# Side-chain substitutions in a minibinder against a DinB family protein

The target is a DinB family protein from Actinomycetota.

Target sequence: MTISLELSLRHLAWSNQKFFALFKDMPDEVFGLRAAEGEWPVGKVLTHFAGSGEWYRYCLGGGRWSDLKPITSGSIALEYLPIMASLDGSLLENLSLPDEKLEIQGEDGIIHATRSLILSQAVMHSAEHKGQIAAIMKQHGLHLDLDALDVWSFVSQDKS

Starting binder sequence: SNFMARAMIYELLQKHKALVASGDTSEETEEEKKILARHMAQAYFDSQDDPKANKTDEEVDAIIAALVELLDNPANGKTLKTVEDFLASYL

Structure prediction before any mutation:
């Protein structure tokens, strides 16, 4: 058996469920917090990385587009739990497929990307934006415990 | 990034055009048009290196409604450039 993306994609699915659920009881004002004027507020960063996941699924052959309402409350954030479960489950299904180059049709030609490139981007992009959100919240005196969502924590939760 | 956003908008536009061409005026089809328009607008504004691209929810909702009207009108061209020019007018 060789090293694969399985652990990273399983962690992605698990951590996205935990991450979005953290916003369940947050005051609506949290979703408007930003690092500086002209930068994205927390709610927009959340919808952005969900929307990017929709695009990655599309590039991998999944053609579904969810209704990604702007995240302005904890109740809307919770609506993203089944959306993210479907997205991340679709990414995991690609582990059984060959790592072939896919064609992404654009107006000016075809872009080529392998399944492993797209899957790796999905993992990295989600982690980057979770870090961005945690930093914004810390700047405003709010703590998100991202250590509880890391890969070490994911592996340990099966033993407790 | 910018070229991936343009590819996303192009593909969403093709799906929207197919819905318009179908002639289906059902509530489900109208809702799907709004969903596709939201994804197009979000992909466009997210790719802009311009603070004016950081729209409020009310602004985005109004832009989406106007984009659906633009794309439903048979007199309008329905190209990537048409969509990008329309969205750029809000910057």
């Amino acid at each position: 058996m060789t090293i694969s993306l399985e652990l990273s994609l399983r962690h992605l699915a698990w951590s996205n469920q935990k991450f979005f659920a953290l916003f369940k009881d947050m005051p609506d004002e949290v979703f408007g917090l930003r690092a500086a004027e002209g930068e994205w507020p927390v709610g927009k960063v959340l919808t952005h990385f969900a929307g990017s996941g929709e695009w990655y699924r599309y590039c991998l052959g999944g053609g579904r587009w969810s209704d990604l309402k702007p995240i302005t409350s904890g109740s809307i954030a919770l609506e993203y739990l089944p959306i993210m479960a479907s997205l991340d489950g679709s990414l995991l299904e690609n582990l059984s497929l060959p790592d072939e180059k896919l064609e992404i049709q654009g107006e000016d030609g075809i872009i080529h990307a392998t399944r492993s490139l797209i899957l790796s981007q999905a993992v990295m992009h989600s982690a980057e934006h979770k870090g961005q959100i945690a930093a914004i919240m810390k700047q405003h005196g709010l703590h998100l415990d991202l250590d509880a969502l890391d890969v070490w924590s994911f592996v340990s939760q099966d033993k407790s | 990034s910018n070229f991936m956003a343009r590819a996303m908008i192009y593909e969403l536009l093709q799906k929207h055009k197919a819905l318009v061409a179908s002639g289906d005026t059902s509530e489900e089809t109208e809702e799907e048009k709004k969903i596709l328009a939201r994804h197009m607008a979000q992909a466009y504004f997210d790719s802009q290196d311009d603070p004016k691209a950081n729209k409020t929810d009310e602004e985005v909702d109004a832009i989406i409604a106007a984009l659906v009207e633009l794309l439903d009108n048979p007199a309008n061209g329905k190209t990537l450039k048409t969509v990008e020019d329309f969205l750029a007018s809000y910057l």

All structures and binding outcomes here come from computational prediction, not from measurement.

## Asn54Asp

Each design is compared with the template, the best binder so far, which for now is the starting sequence. Will the target be bound less tightly after Asn54Asp?

Result: No, predicted binding is about equally tight, and the template stays.

From a binder loop, Asn54 hydrogen-bonds to the backbone of target Glu39. Aspartate instead forms a salt bridge with target Arg34, while binder Arg38 gains one with target Asp67. The gains and the loss may roughly cancel.

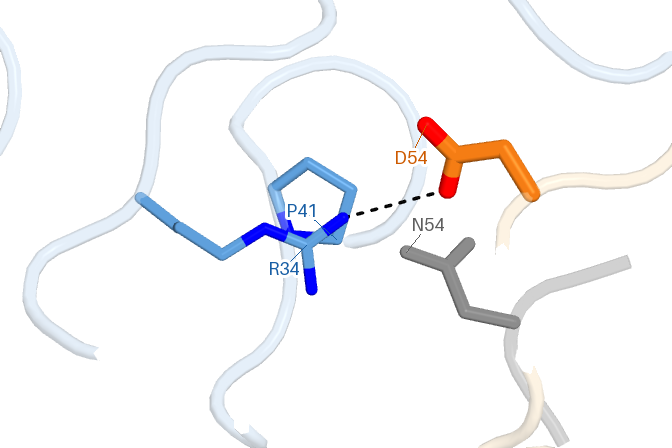
Asn54Asp near target Arg34 and Pro41, with the old binder laid onto the new pose, the old side chain in gray, the new one in orange and target residues in blue. Here and below, any dashes link polar atoms that lie close in one sampled model; the discussion ignores those that don't recur across predictions.

## Ala53Ser

Would Ala53Ser help or hurt the interaction with the target?

Result: Neither, really, according to the prediction, so alanine stays.

Ala53, in the same binder loop, only grazes target Lys44, and serine finds no steady partner. Elsewhere, binder Arg38 pairs with target Asp67, while binder Asp57 loses contact with target Pro70. The added hydroxyl seems to have little to do.

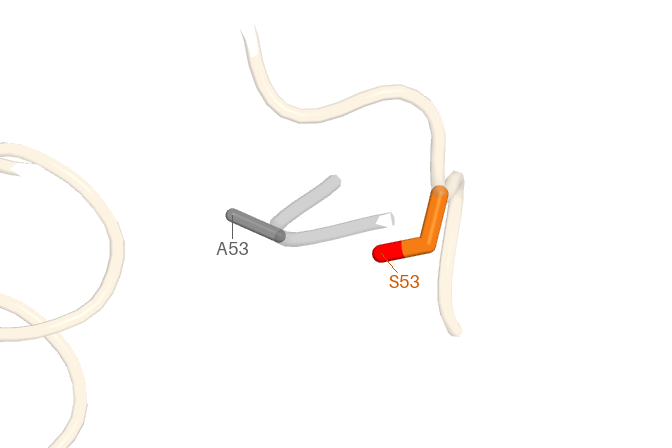
Ala53Ser, with the old binder laid onto the new pose and no target residue close enough to draw.

## Tyr10Ser

Is Tyr10Ser likely to strengthen binding?

Result: No, it is predicted to weaken it.

Tyr10, on binder helix 1, lies across target Gln105, Gly106 and Glu107. Serine hydrogen-bonds to the Glu107 backbone but packs only against Gly106. The new bond apparently cannot replace the broad surface of the ring.

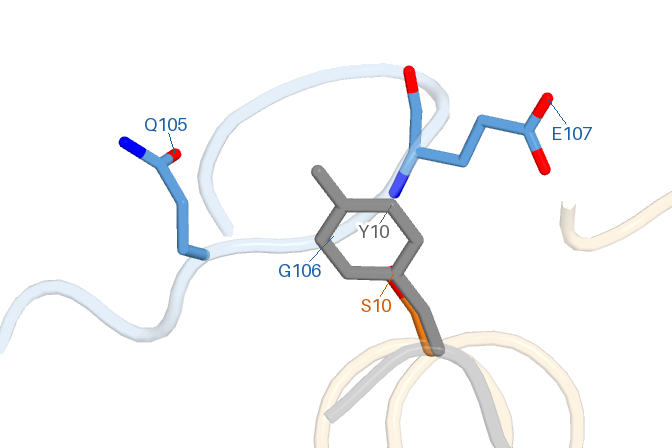
Tyr10Ser with target Gln105, Gly106 and Glu107.

## His39Ile

Will the target be bound less tightly after His39Ile?

Result: Yes, far less tightly, the prediction says.

His39, on binder helix 2, nestles against target Glu54, Trp65 and Leu68 and hydrogen-bonds to the backbone of target Ser66. With isoleucine, the binder cannot be placed reliably, so there are no new contacts to read. A branched side chain that cannot hydrogen-bond is plausibly a poor substitute for a flat, polar ring.

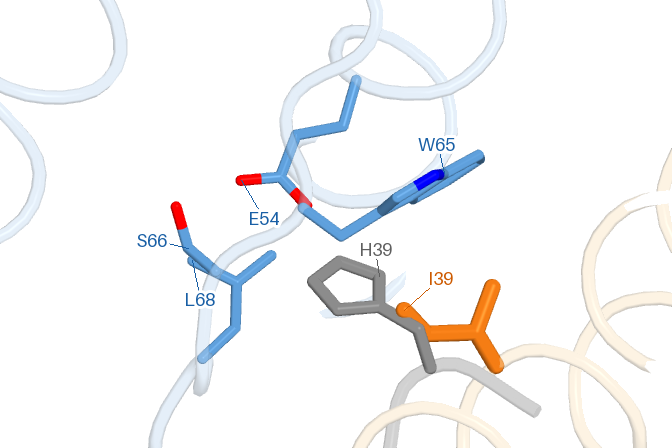
His39Ile with target Glu54, Trp65, Ser66 and Leu68.

## Glu11Arg

Would Glu11Arg help or hurt the interaction?

Result: It hurts predicted binding.

Glu11, on binder helix 1, rests against target Trp55, Tyr58 and Gln105 and hydrogen-bonds to Tyr58. Arginine keeps both the packing and the bond with Tyr58 but loses the other partners. Its longer, positively charged side chain may fit this space less well.

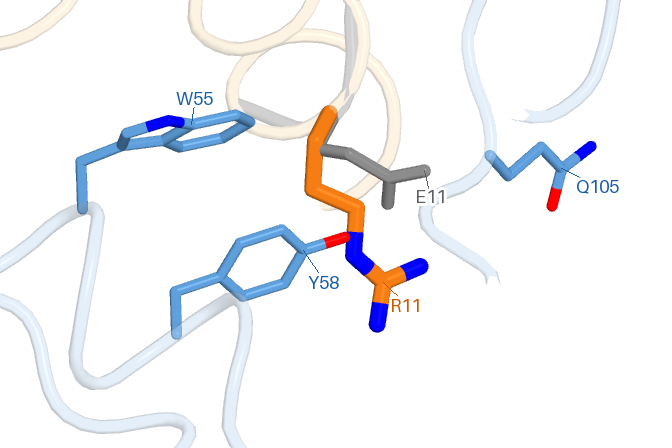
Glu11Arg with target Trp55, Tyr58 and Gln105.

## His39Tyr

Is His39Tyr likely to strengthen binding?

Result: No, binding is expected to weaken.

Tyrosine preserves the histidine's contacts, including the bond to the target's Ser66 backbone, and also reaches target Gly51. However, binder Ala7 loses its contact with target Trp55. A ring that can hydrogen-bond seems better tolerated than isoleucine, but this larger one may disturb the seating of helix 1.

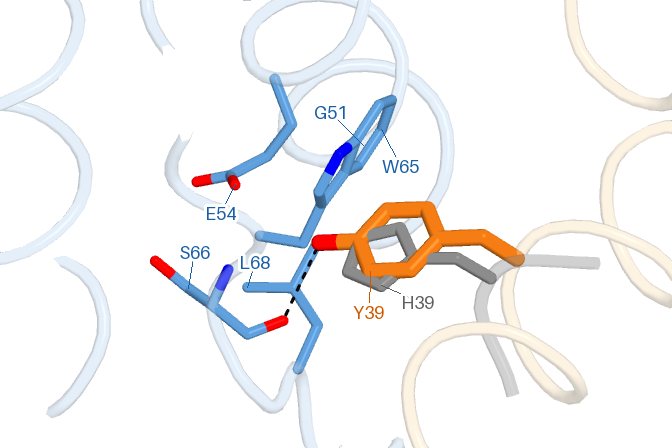
His39Tyr with target Gly51, Glu54, Trp65, Ser66 and Leu68.

## Tyr10Thr

Will the target be held less tightly after Tyr10Thr?

Result: Yes, the modelled binding is weaker.

Threonine at this helix 1 position still touches target Gly106 and Glu107 but no longer reaches Gln105. Serine loses that contact too, which suggests that small side chains cannot cover this stretch of the target as tyrosine does.

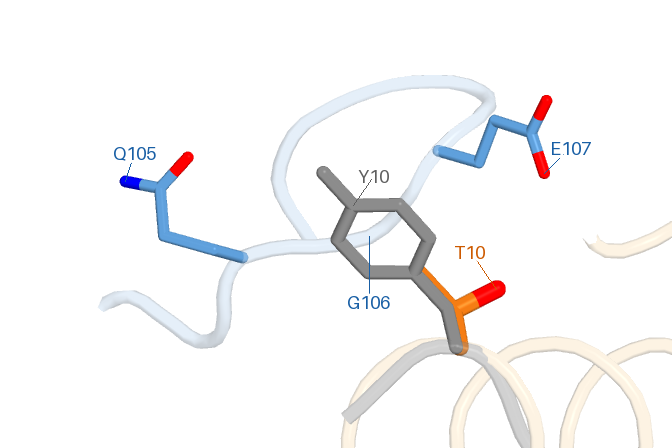
Tyr10Thr with target Gln105, Gly106 and Glu107.

## Leu12Tyr

Would Leu12Tyr help or hurt the interaction?

Result: It is predicted to hurt badly.

Leu12, on binder helix 1, leans against target Trp65. The tyrosine design yields no trustworthy arrangement of the complex. One possible reason is that the space beside the tryptophan accepts a leucine but not a longer, rigid ring with a polar tip.

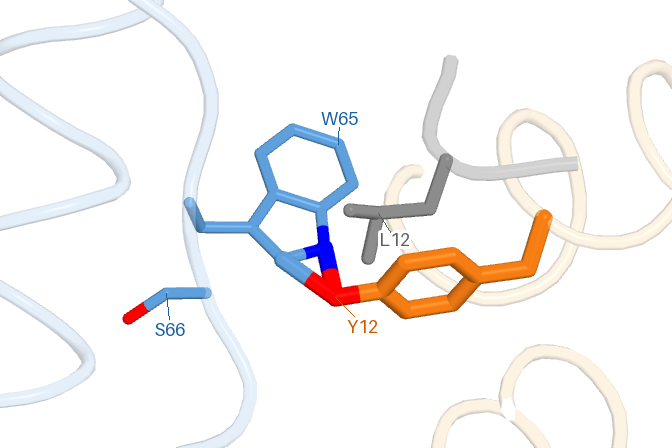
Leu12Tyr with target Trp65 and Ser66.

## Gln42Phe

Is Gln42Phe likely to strengthen binding?

Result: No, the computed binding is weaker.

Gln42, on binder helix 2, just brushes target Leu68, whereas phenylalanine settles against target Thr47. That might look like an improvement, and the contacts do not explain the decline.

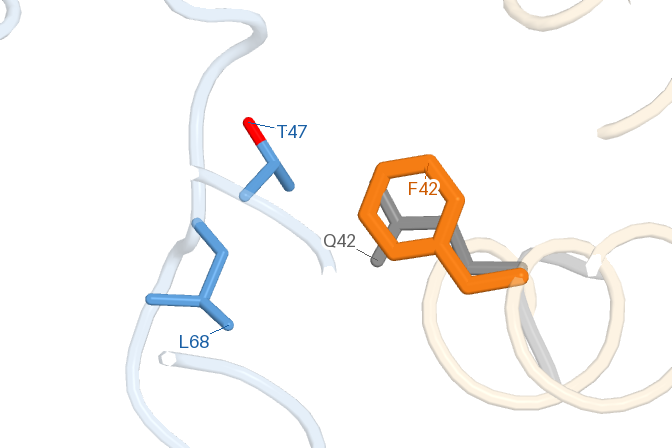
Gln42Phe with target Thr47 and Leu68.

## Met8Tyr

Will the target be bound less tightly after Met8Tyr?

Result: Yes, predicted binding is much weaker.

Met8, on binder helix 1, contacts both Trp55 and Trp65 of the target. With tyrosine, the binder's position becomes uncertain. Flexible methionine can mold itself to aromatic surfaces, and a stiff, bulky ring probably cannot follow the same contour.

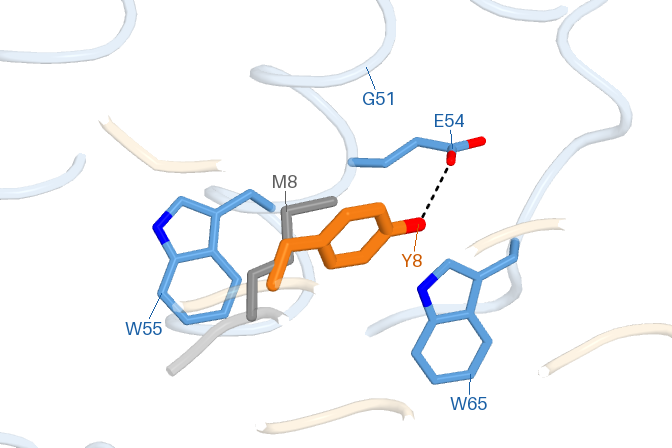
Met8Tyr with target Gly51, Glu54, Trp55 and Trp65.

## Lys15Val

Would Lys15Val help or hurt the interaction?

Result: It helps predicted binding, and this design becomes the template.

Lys15, on binder helix 1, lies against target Trp65. Valine gives up that contact and only skims target Tyr58, while binder His39 stops packing against target Glu54. These losses do not account for the gain. Removing a flexible, charged side chain from the edge of an aromatic patch might contribute.

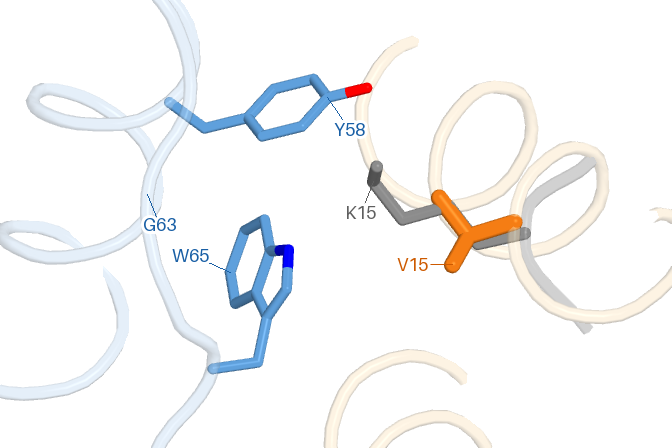
Lys15Val with target Tyr58, Gly63 and Trp65.

## Leu80Phe

With Val15 now in the binder, is Leu80Phe likely to strengthen binding?

Result: No, it is predicted to weaken it greatly.

Leu80, on binder helix 4, packs against target Glu107. Phenylalanine, though larger, hardly reaches that residue, and binder Asp57 loses contact with target Pro70. The ring may alter how the binder's helices sit, with effects beyond its own neighborhood.

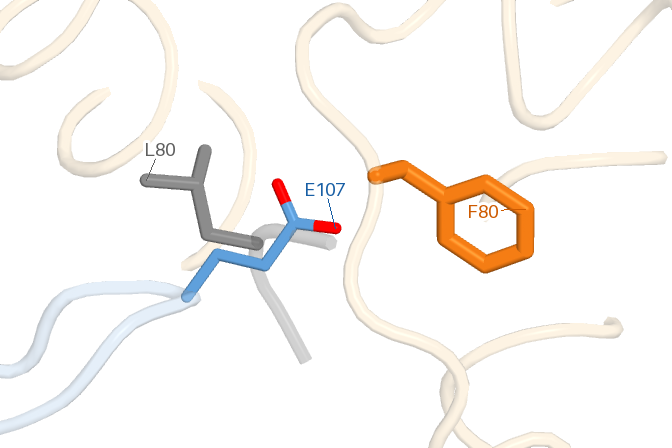
Leu80Phe near target Glu107, with the old binder laid onto the new pose.

## Ala7Val

Will the target be bound less tightly after Ala7Val?

Result: No, about equally tightly in the prediction, and the template keeps alanine.

Ala7, on binder helix 1, touches target Trp55. Valine adds target Ile111, and binder Glu11 gains a hydrogen bond to the backbone of target Gln105. There seems to be room for a slightly larger side chain, but the extra contacts bring no clear benefit.

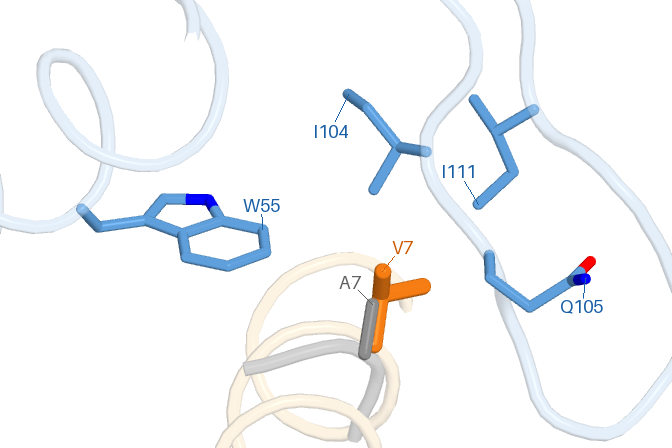
Ala7Val with target Trp55, Ile104, Gln105 and Ile111.

## Ile35Lys

Would Ile35Lys help or hurt the interaction?

Result: It hurts the modelled binding severely.

Ile35, on binder helix 2, sits against target Trp65 and Asp67. Lysine leaves Trp65 and lies along target Ser66 and Asp67 without forming a salt bridge. Binder His39 gains a hydrogen bond to target Glu54, but losing hydrophobic cover on the tryptophan probably matters more.

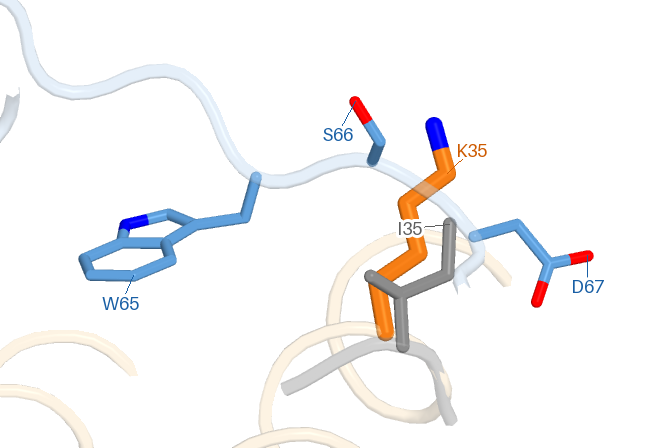
Ile35Lys with target Trp65, Ser66 and Asp67.

## Asp57Ala

Is Asp57Ala likely to strengthen binding?

Result: Yes, stronger binding is predicted, and Asp57Ala joins Lys15Val in the template.

Position 57, on binder helix 3, contacts target Pro70 with either side chain. A methyl group plausibly suits the nonpolar proline ring better than a carboxylate does. Other contacts appear relative to the previous template: binder Arg38 packs against target Lys69, binder Asp46 packs against target His48, and the backbone of binder Ala53 hydrogen-bonds to target Lys44. This side of the binder may be settling more snugly.

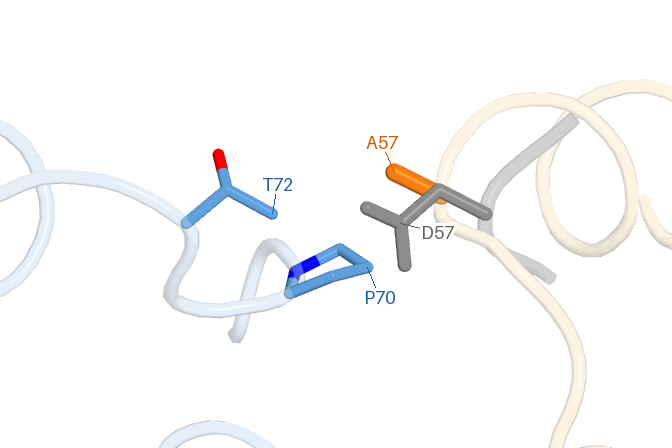
Asp57Ala with target Pro70 and Thr72.

## Glu11Phe

Will the target be bound less tightly after Glu11Phe?

Result: Yes, far weaker binding is expected.

In the current template, binder Glu11 touches target Trp55 and Tyr58 and hydrogen-bonds to Tyr58. Phenylalanine extends the packing to target Ile104 and Gln105 but cannot make that bond. Binder His39 regains contact with target Glu54, while binder Arg6 loses its salt bridge to target Asp108. The lost polar interactions appear to outweigh the extra packing.

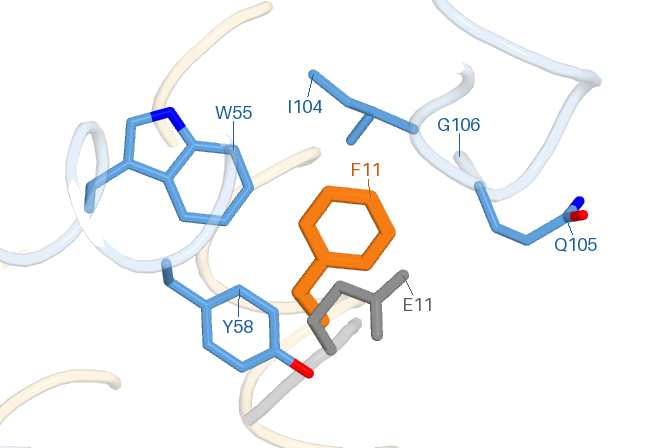
Glu11Phe with target Trp55, Tyr58, Ile104, Gln105 and Gly106.

## Glu11Asn

Would Glu11Asn help or hurt the interaction?

Result: It is predicted to help, and Glu11Asn enters the template.

Asparagine keeps the glutamate's packing against target Trp55 and Tyr58 and its hydrogen bond to Tyr58, then adds a bond to the backbone of target Gln105. Binder His39 also regains contact with target Glu54. An amide can both donate and accept hydrogen bonds. Taken with arginine and phenylalanine, this suggests a site suited to a compact, polar side chain.

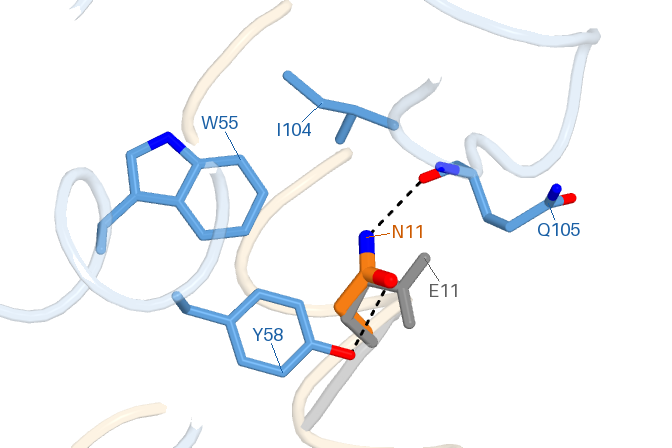
Glu11Asn with target Trp55, Tyr58, Ile104 and Gln105.

## Glu11Asn, Lys15Val and Asp57Ala together

The highest-ranked design in the series carries Glu11Asn, Lys15Val and Asp57Ala. Its predicted binding is far better than that of the starting binder, and its interface is modelled with confidence.

Final binder sequence: SNFMARAMIYNLLQVHKALVASGDTSEETEEEKKILARHMAQAYFDSQDDPKANKTAEEVDAIIAALVELLDNPANGKTLKTVEDFLASYL

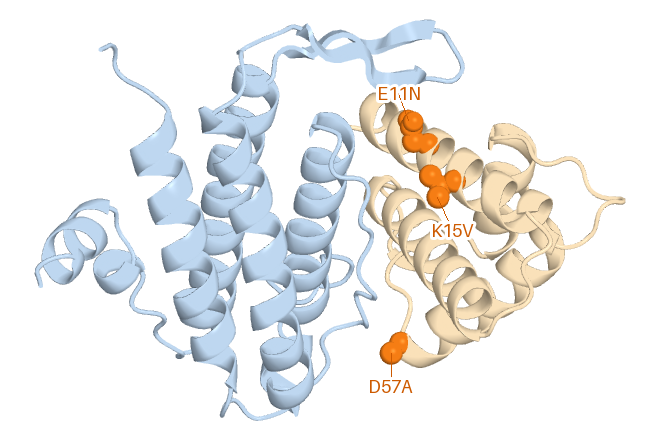
The whole final complex, with the target in pale blue, the binder in pale orange and the side chains that differ from the start as orange spheres.

## What this target wants from a binder

The predictions favor nonpolar, non-aromatic side chains around target Trp55 and Trp65, supplied by binder Met4, Ala7, Met8, Leu12, Ile35 and Leu36. Valine is tolerated at binder position 7, but tyrosine at 8 or 12 and lysine at 35 are strongly disfavored.

Around that core, they favor polar groups of a fitting size. Binder position 11 does best with asparagine, which links target Tyr58 and the Gln105 backbone, and worse with arginine or especially phenylalanine. Binder His39, bonded to the target's Ser66 backbone, outperforms tyrosine and far outperforms isoleucine. At binder position 10, a broad tyrosine ring is preferred to serine or threonine.

Elsewhere, the final model pairs binder Arg6 with target Glu107 and Asp108, binder Arg38 with target Asp67, and binder Asp46 with target Lys44, although no substitution tests these salt bridges directly. At binder positions 15 and 57, where the starting charges form no salt bridge with the target, small nonpolar residues are favored. Extra bulk is no shortcut: the predictions argue for keeping binder Gln42 and Leu80 and avoiding phenylalanine at both.